Scientist: How does a nanobody hold a mostly helical site where greasy side chains lie among polar and charged ones? Our target is a DUF3788 domain-containing protein from Spirochaetia, possibly just one domain of it.

Target: MQWHEAFGEKHQPSWQDIRTYVGKGVVLWDELNSYLSTLCGKEGDLSYSSCAAQPGWNVKYRKGGKSLCTLYPMQEFFITLVVIGIKEESSVFHLIAEGALNEYVIGLFTHARPMAIGRWLMIEVRDGTILRDVQTLVALRLQAGGR

Starting nanobody: QVQLQESGGGLVMTGGSLRLSCAVSGRTLIPLSMAWFRQAPGKEREFVSGMNWIDGKTYSADSVKDRFTISRDKTKNTVYLQMNSLKPEDTAVYYCAASLVYLGPPIRRPESYSYWGQGTQVTVSS

Folding the sequences together gives this model.
């Protein structure tokens, strides 16, 4: 059953409902939410999206008015949207040059269309190596490129 | 590039304490993960303690976790290793290491790190 079919706009899931749906991905889900809530100083915000691309309840994290990422529950895993804008772009290219990112994430970045606000990376998080790449990318957004 | 400079090593009596420092400099990205490793003569380099920079999550080898504490000073870009209750088996060259990415559990593996300091000698005498 698709996520938005299980929990429609009028039926907001609990955090446990989300964890149950994410299933095998729950350890990675808990780890990412712990990381994000530590960085943001609060839990993520549940929000319903009727957008055809990714409908249903999602979890949004913001810090200082800046969106860090959005988490989309999936059956047995989850997707994390990270937007890589102009401020982060050179840092991502640097990490790629050093071989520091997983090939899957590199492919998402390389093939993403650069839009006005940046590249939209819809990252399927199914193992710890991809989770750590997500954590790296979120950290880059939070730190805003260095000197 | 990232440059790492250890300090604080020296000679200390069994039961004593030392505080190691690792200063991070350079003009590239700020490292997201840092760790201390040590190498005694004739042994392989081994993990001591590590920290993820942005969230402060720490890891320590079982042999030291009740005695050694890793910490950071974000304003000085410096990581510290407070070593208490030192034993002769802690005698080694201690190395600071850094990675540009968030490591999580792989923080324990030396192959996870691209940047290394020159090392500082710690000698614990009886």
């Amino acid at each position: 059953m698709q996520w938005h079919e299980a929990f429609g706009e009028k039926h907001q899931p609990s955090w446990q409902d989300i964890r149950t749906y994410v299933g095998k991905g729950v350890v990675l889900w808990d780890e990412l939410n712990s990381y994000l809530s530590t960085l943001c100083g609060k839990e993520g915000d549940l929000s319903y999206s009727s957008c055809a691309a990714q409908p249903g309840w999602n979890v949004k994290y913001r810090k200082g008015g800046k969106s860090l990422c959005t988490l989309y529950p999936m059956q047995e895993f989850f997707i994390t949207l990270v937007v890589i804008g102009i401020k982060e772009e050179s840092s991502v290219f640097h990490l790629i040059a050093e071989g520091a990112l997983n090939e899957y994430v590199i492919g998402l970045f390389t093939h993403a269309r650069p839009m006005a606000i940046g590249r939209w990376l819809m990252i399927e998080v199914r193992d710890g190596t991809i989770l750590r790449d997500v954590q790296t990318l979120v950290a880059l957004r939070l730190q805003a490129g260095g000197r | 590039q990232v440059q790492l400079q250890e300090s604080g090593g020296g000679l200390v009596m069994t039961g004593g304490s030392l505080r190691l420092s690792c200063a991070v400099s350079g003009r590239t990205l700020i490292p997201l993960s840092m760790a201390w490793f040590r190498q005694a003569p004739g042994k392989e380099r081994e993990f001591v303690s590590g920290m993820n920079w942005i969230d402060g999550k720490t890891y320590s080898a079982d042999s030291v976790k009740d005695r050694f504490t890793i910490s950071r000073d974000k304003t000085k870009n410096t990581v510290y290793l407070q070593m208490n209750s030192l034993k002769p088996e802690d005698t080694a060259v201690y190395y600071c290491a850094a990675s540009l990415v968030y490591l999580g559990p792989p923080i324990r593996r030396p192959e996870s790190y691209s940047y290394w300091g020159q090392g500082t000698q710690v000698t614990v005498s009886s």

Colleague: It has to cover the greasy patches without stranding polar groups. All structures and binding effects here are computed, and none has been tested experimentally. Numbering runs sequentially along each chain, not by an antibody scheme.

Scientist: Would Leu100Arg/Tyr102Trp, in the binder's CDR3, be a step backward?

Colleague: Yes, predicted binding worsens sharply. Leu100 originally rests against target Leu95, while Tyr102 meets target Tyr35 and Gln135 and hydrogen-bonds through its backbone to Thr136. The variant has no reliable placement, so its contacts are unknown. Added charge or bulk could be responsible.

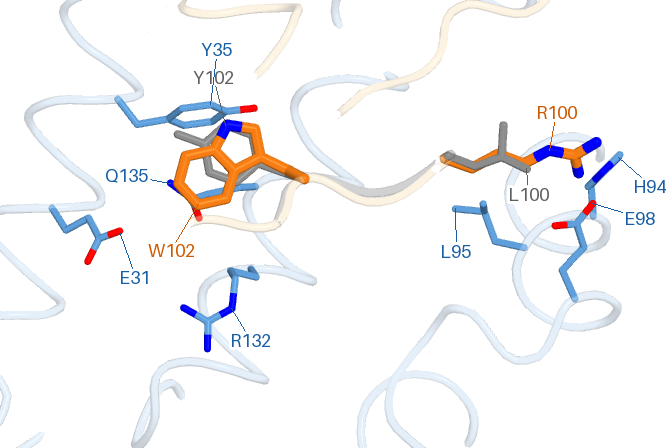
Leu100Arg/Tyr102Trp overlaid on the earlier pose near target Tyr35, Leu95 and Gln135, with old side chains gray, new ones orange and target residues blue. The close-ups each come from a single predicted structure, whose polar contacts are dashed; a bond that most other predictions lack is treated as absent in the text.

Scientist: Is Val101Ile/Tyr102Trp an upgrade on the starting design?

Colleague: No, a large predicted downgrade, again without a dependable pose. CDR3's Val101 sits against target Ala100 and Thr136. Both replacements enlarge neighboring contact residues, which might crowd the loop.

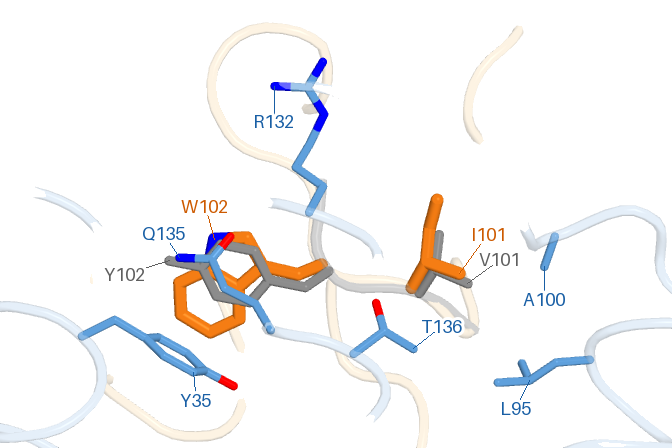
Val101Ile/Tyr102Trp near target Tyr35, Ala100 and Thr136.

Scientist: Evaluate Leu100His/Tyr102Leu/Tyr115Asn: better binder, worse binder, or equivalent?

Colleague: A much worse binder in the model, with no clear docking. Besides altering the side chains facing target Leu95 and Tyr35, it shortens CDR3's Tyr115, which hydrogen-bonds to target Glu98. Asparagine may not reach that far.

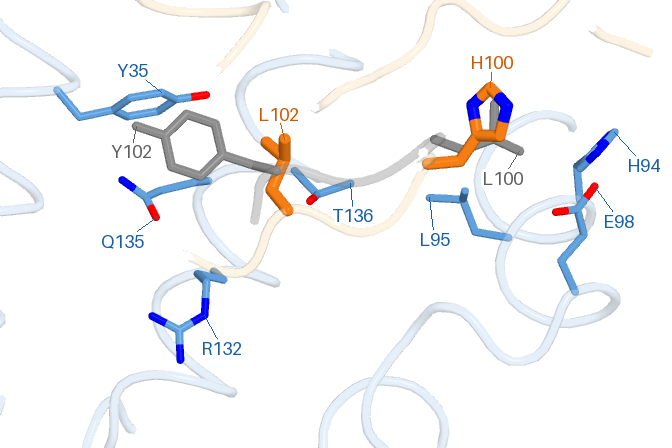
Leu100His/Tyr102Leu overlaid near target Tyr35, Leu95 and Glu98.

Scientist: Estimate whether Leu29Val/Asp55Asn/Leu100Thr improves, impairs, or maintains binding.

Colleague: Likely impairs it severely. CDR1's Leu29 lies against target Ser91, His94 and Leu95, and CDR2's Asp55 against target Tyr35. Shortening both leucines could uncover Leu95, though the pose is too uncertain to tell.

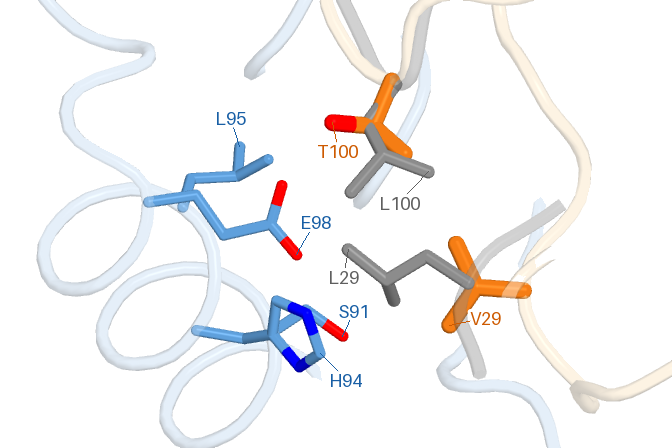
Leu29Val/Leu100Thr overlaid near target Ser91, His94 and Leu95.

Scientist: Would Ser33Ala/Ser99Asp/Pro106Leu hurt the binder's grip?

Colleague: Yes, it is expected to weaken it greatly. CDR3's Pro106 leans on target Arg132, but neither serine, in CDR1 or CDR3, has a steady target contact. The variant finds no convincing pose, and the contacts leave the cause open.

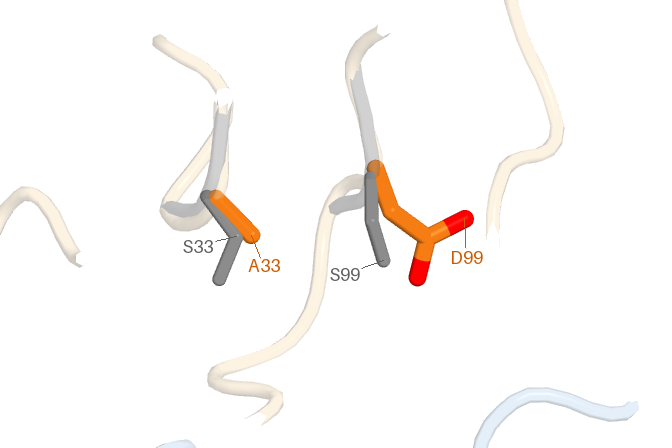
Ser33Ala/Ser99Asp overlaid on the earlier pose, with no target residue close enough to draw.

Scientist: Would Leu29Tyr/Gly104Glu be a step backward?

Colleague: Yes, a long one by prediction, and its placement is unresolved. A ring replaces the leucine beside target Ser91, while CDR3's Gly104, which only grazes target Arg132, gains a side chain. Glutamate could complement arginine, but the loop may need glycine's backbone freedom.

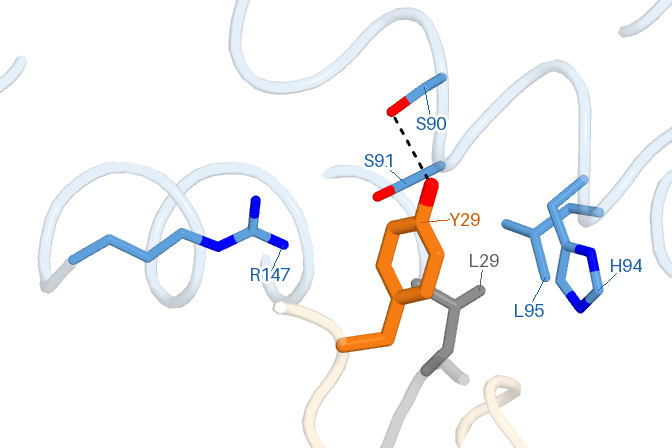
Leu29Tyr near target Ser91, His94 and Leu95.

Scientist: Is Arg27Lys/Leu29Val/Tyr102Gly an upgrade?

Colleague: No, a steep computed downgrade, with no trustworthy pose. CDR1's Arg27 has no lasting target contact, and lysine keeps its charge. Trimming Leu29 and deleting the ring that meets target Tyr35 seem likelier costs.

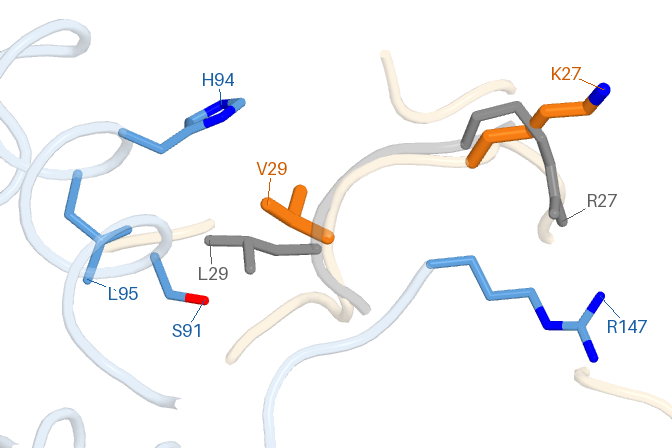
Arg27Lys/Leu29Val overlaid near target Ser91, His94 and Leu95.

Scientist: Is Ile30Leu/Leu32Phe/Gly104Leu better, worse, or equivalent?

Colleague: Far worse, as modeled. In CDR1, Ile30 brushes target Gln143, and Leu32 nestles against target Thr136 and Ala139. Phenylalanine might be too bulky there, but the docking is unclear, and Gly104 changes too.

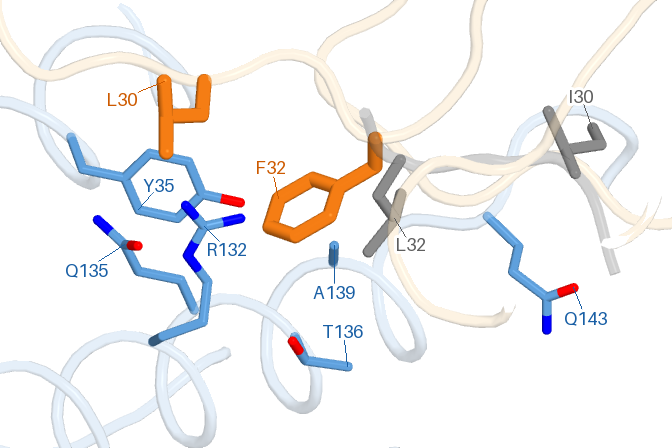
Ile30Leu/Leu32Phe near target Thr136, Ala139 and Gln143.

Scientist: Does Asn52Asp/Trp53Leu/Pro106Leu improve, impair, or maintain binding?

Colleague: It likely impairs it badly, leaving no settled pose. Asn52 and Trp53 make no consistent target contact, but might support CDR2's shape. Leucine at 106 also offers nothing to the charge of target Arg132, though neither does proline.

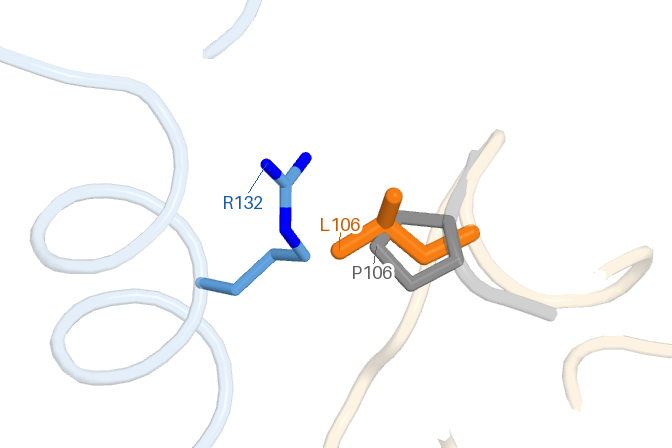
Pro106Leu beside target Arg132.

Scientist: Would Ile54Val/Val101Leu/Leu103Glu hurt the grip?

Colleague: Yes, the predicted grip weakens greatly, and placement becomes doubtful. CDR2's Ile54 fills a hydrophobic patch of target Tyr35, Leu39, Ala139 and Leu142, which valine may underfill. Position 101 also grows beside target Ala100. CDR3's Leu103 hydrogen-bonds to target Arg132 through its backbone, which glutamate could in principle preserve.

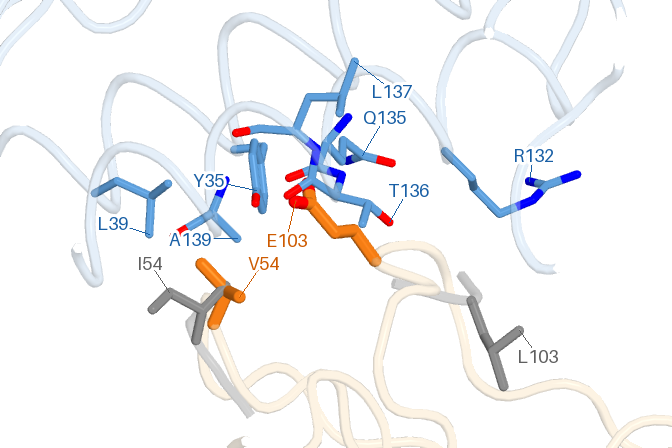
Ile54Val/Leu103Glu overlaid near target Tyr35, Leu39, Arg132 and Ala139.

Scientist: Would Leu32Phe/Tyr102Leu/Pro105Asp be a step backward?

Colleague: Yes, modeled binding falls a long way, with no credible pose. CDR3's Pro105 only skims target Arg132. The other replacements add a ring near target Thr136 and remove one beside target Tyr35, possibly spoiling the fit.

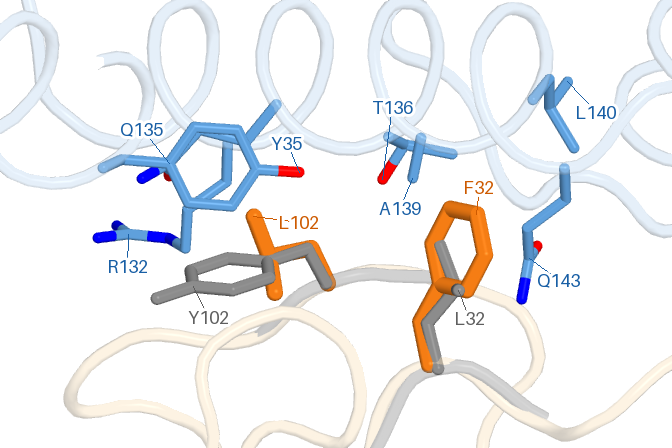
Leu32Phe/Tyr102Leu overlaid near target Tyr35, Thr136 and Ala139.

Scientist: Is Ile54Val/Pro106Gly/Arg108Pro an upgrade?

Colleague: No, a major predicted downgrade, and the docking is uncertain. Valine again offers less to the hydrophobic patch, and glycine removes the side chain against target Arg132. Arg108 has no stable target contact, but proline there could reshape CDR3.

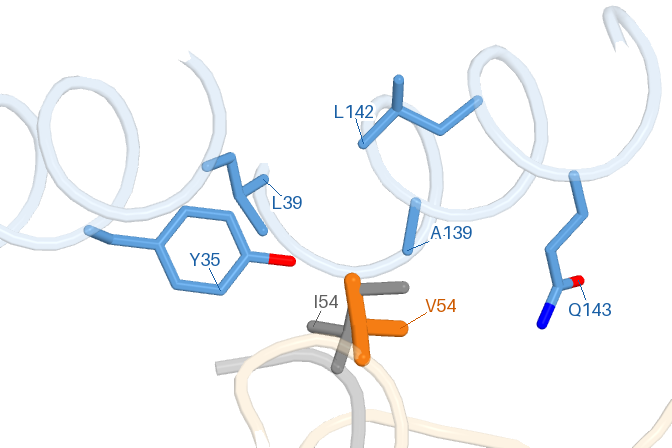
Ile54Val near target Tyr35, Leu39, Ala139 and Leu142.

Scientist: Evaluate Leu29Tyr/Leu103Ala/Gly104Pro: better, worse, or equivalent?

Colleague: Much worse by computation, with no firm placement. Proline restricts the backbone right next to Leu103's hydrogen bond with target Arg132. That is a plausible cause, but it can't be separated from the smaller side chain at 103 or the ring at 29.

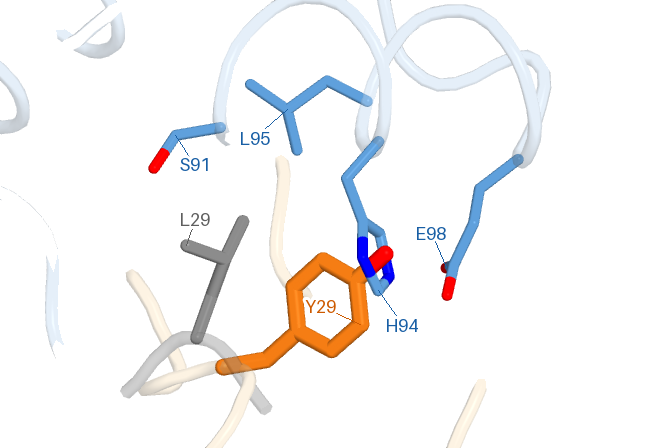
Leu29Tyr overlaid near target Ser91, His94 and Leu95.

Scientist: Estimate what Asp55Gly/Tyr102Ile does to binding.

Colleague: Likely impairs it heavily. Both original residues touch target Tyr35, so losing one side chain and the other's flat ring may leave it poorly covered. No dependable pose is available to confirm that.

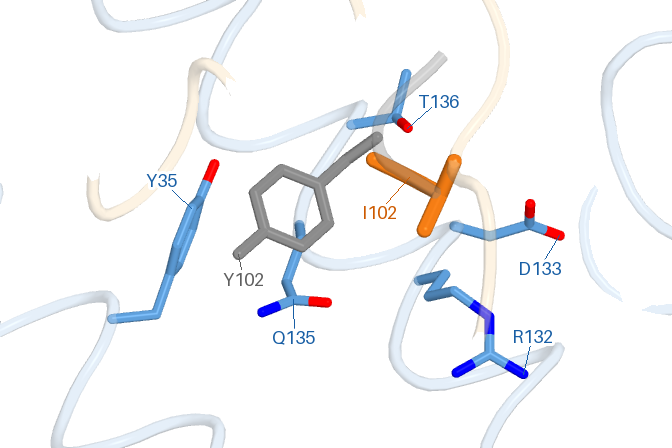
Tyr102Ile overlaid near target Tyr35, Gln135 and Thr136.

Scientist: Would Thr28Asp/Leu100Tyr/Tyr102Ile hurt the grip?

Colleague: Yes, it should weaken it greatly, and the modeled placement is ambiguous. CDR1's Thr28 hardly reaches target His94. Adding a ring beside target Leu95 while removing the one at Tyr35 may mismatch both surfaces. The starting nanobody remains the best design so far.

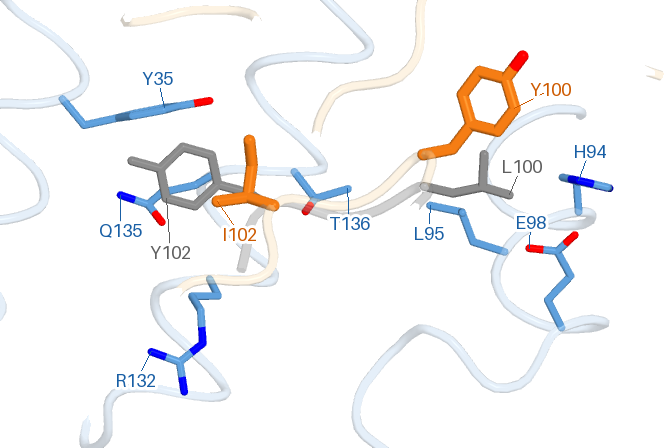
Leu100Tyr/Tyr102Ile near target Tyr35, Leu95 and Gln135.

Scientist: Would Pro105Glu/Pro106Glu be a step backward?

Colleague: No, a predicted step forward. Position 105 gives up its faint touch on target Arg132, while Glu106 lies against that arginine as proline did. Negative charge near a positive residue may help, although no salt bridge shows in this design. Both replacements carry forward as the best design so far.

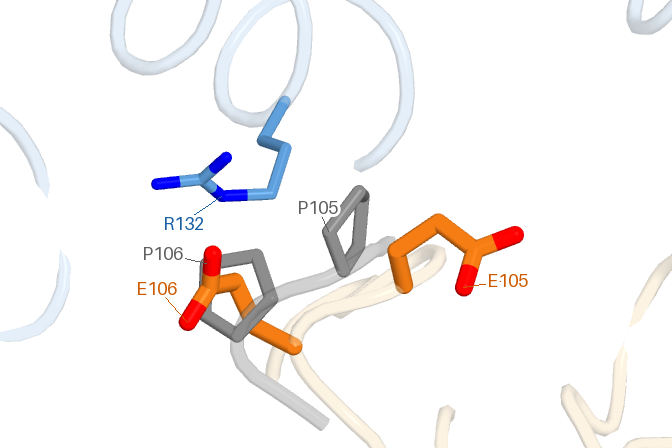
Pro105Glu/Pro106Glu beside target Arg132.

Scientist: Is adding Leu29Tyr/Leu32Gln/Val101Lys an upgrade?

Colleague: Yes, a predicted upgrade, and all are kept. Tyr29 retains target Ser91 but lets go of His94 and Leu95. Gln32 loses target Ala139, yet stays against Thr136 and hydrogen-bonds to its backbone. Lys101 keeps target Ala100 but leaves Thr136. Elsewhere, Glu106 now forms a salt bridge with target Arg132, and Asp55 parts from target Tyr35. The new polar bonds may outweigh the lost packing, but no single replacement can be credited.

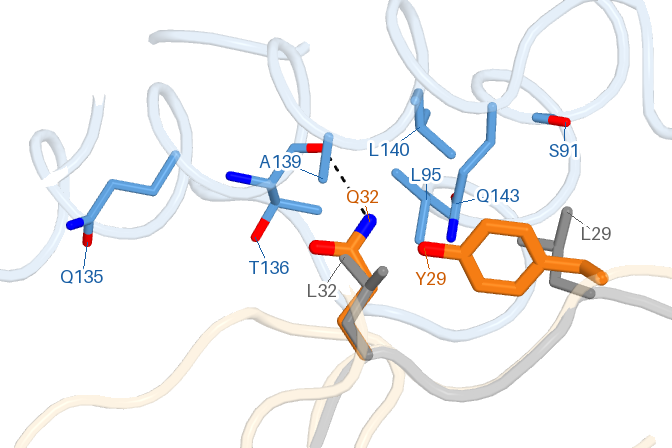
Leu29Tyr/Leu32Gln near target Ser91, Thr136 and Ala139.

Scientist: Which design is best overall?

Colleague: That one, Leu29Tyr/Leu32Gln/Val101Lys/Pro105Glu/Pro106Glu. It is predicted to bind far better than the start, with a confidently modeled interface.

Final nanobody: QVQLQESGGGLVMTGGSLRLSCAVSGRTYIPQSMAWFRQAPGKEREFVSGMNWIDGKTYSADSVKDRFTISRDKTKNTVYLQMNSLKPEDTAVYYCAASLKYLGEEIRRPESYSYWGQGTQVTVSS

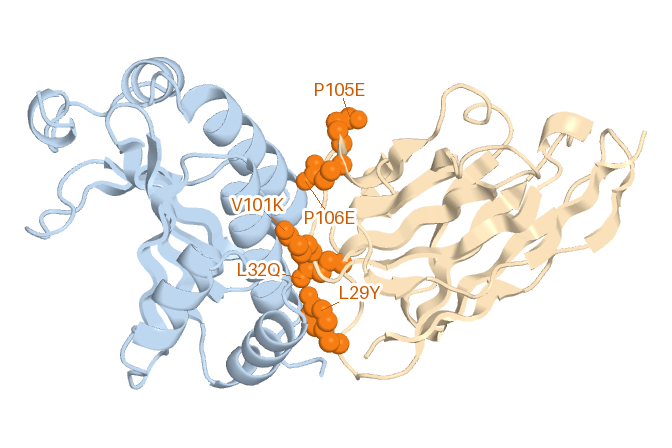
The final complex, with the target pale blue, the binder pale orange and side chains that differ from the start as orange spheres.

Scientist: So what does this target want from a binder?

Colleague: The predictions favor a hydrophobic center with well-placed polar partners. Binder Ile54 covers the target's Tyr35, Leu39, Ala139 and Leu142 patch, Leu100 covers Leu95, and Tyr102 sets its ring by Tyr35 while its backbone bonds to Thr136. Around them, the favored design has glutamine at 32 for target Thr136's backbone, glutamate at 106 for Arg132, and tyrosine at 115 for Glu98. Tyr29 and Lys101 are accommodated beside target Ser91 and Ala100.

The predictions discourage shrinking Ile54, replacing Leu100, Tyr102 or Gly104, and putting phenylalanine at 32 or leucine at 106. Those warnings are tentative, because every replacement comes with others: Leu29Tyr appears both in far poorer designs and in the best one.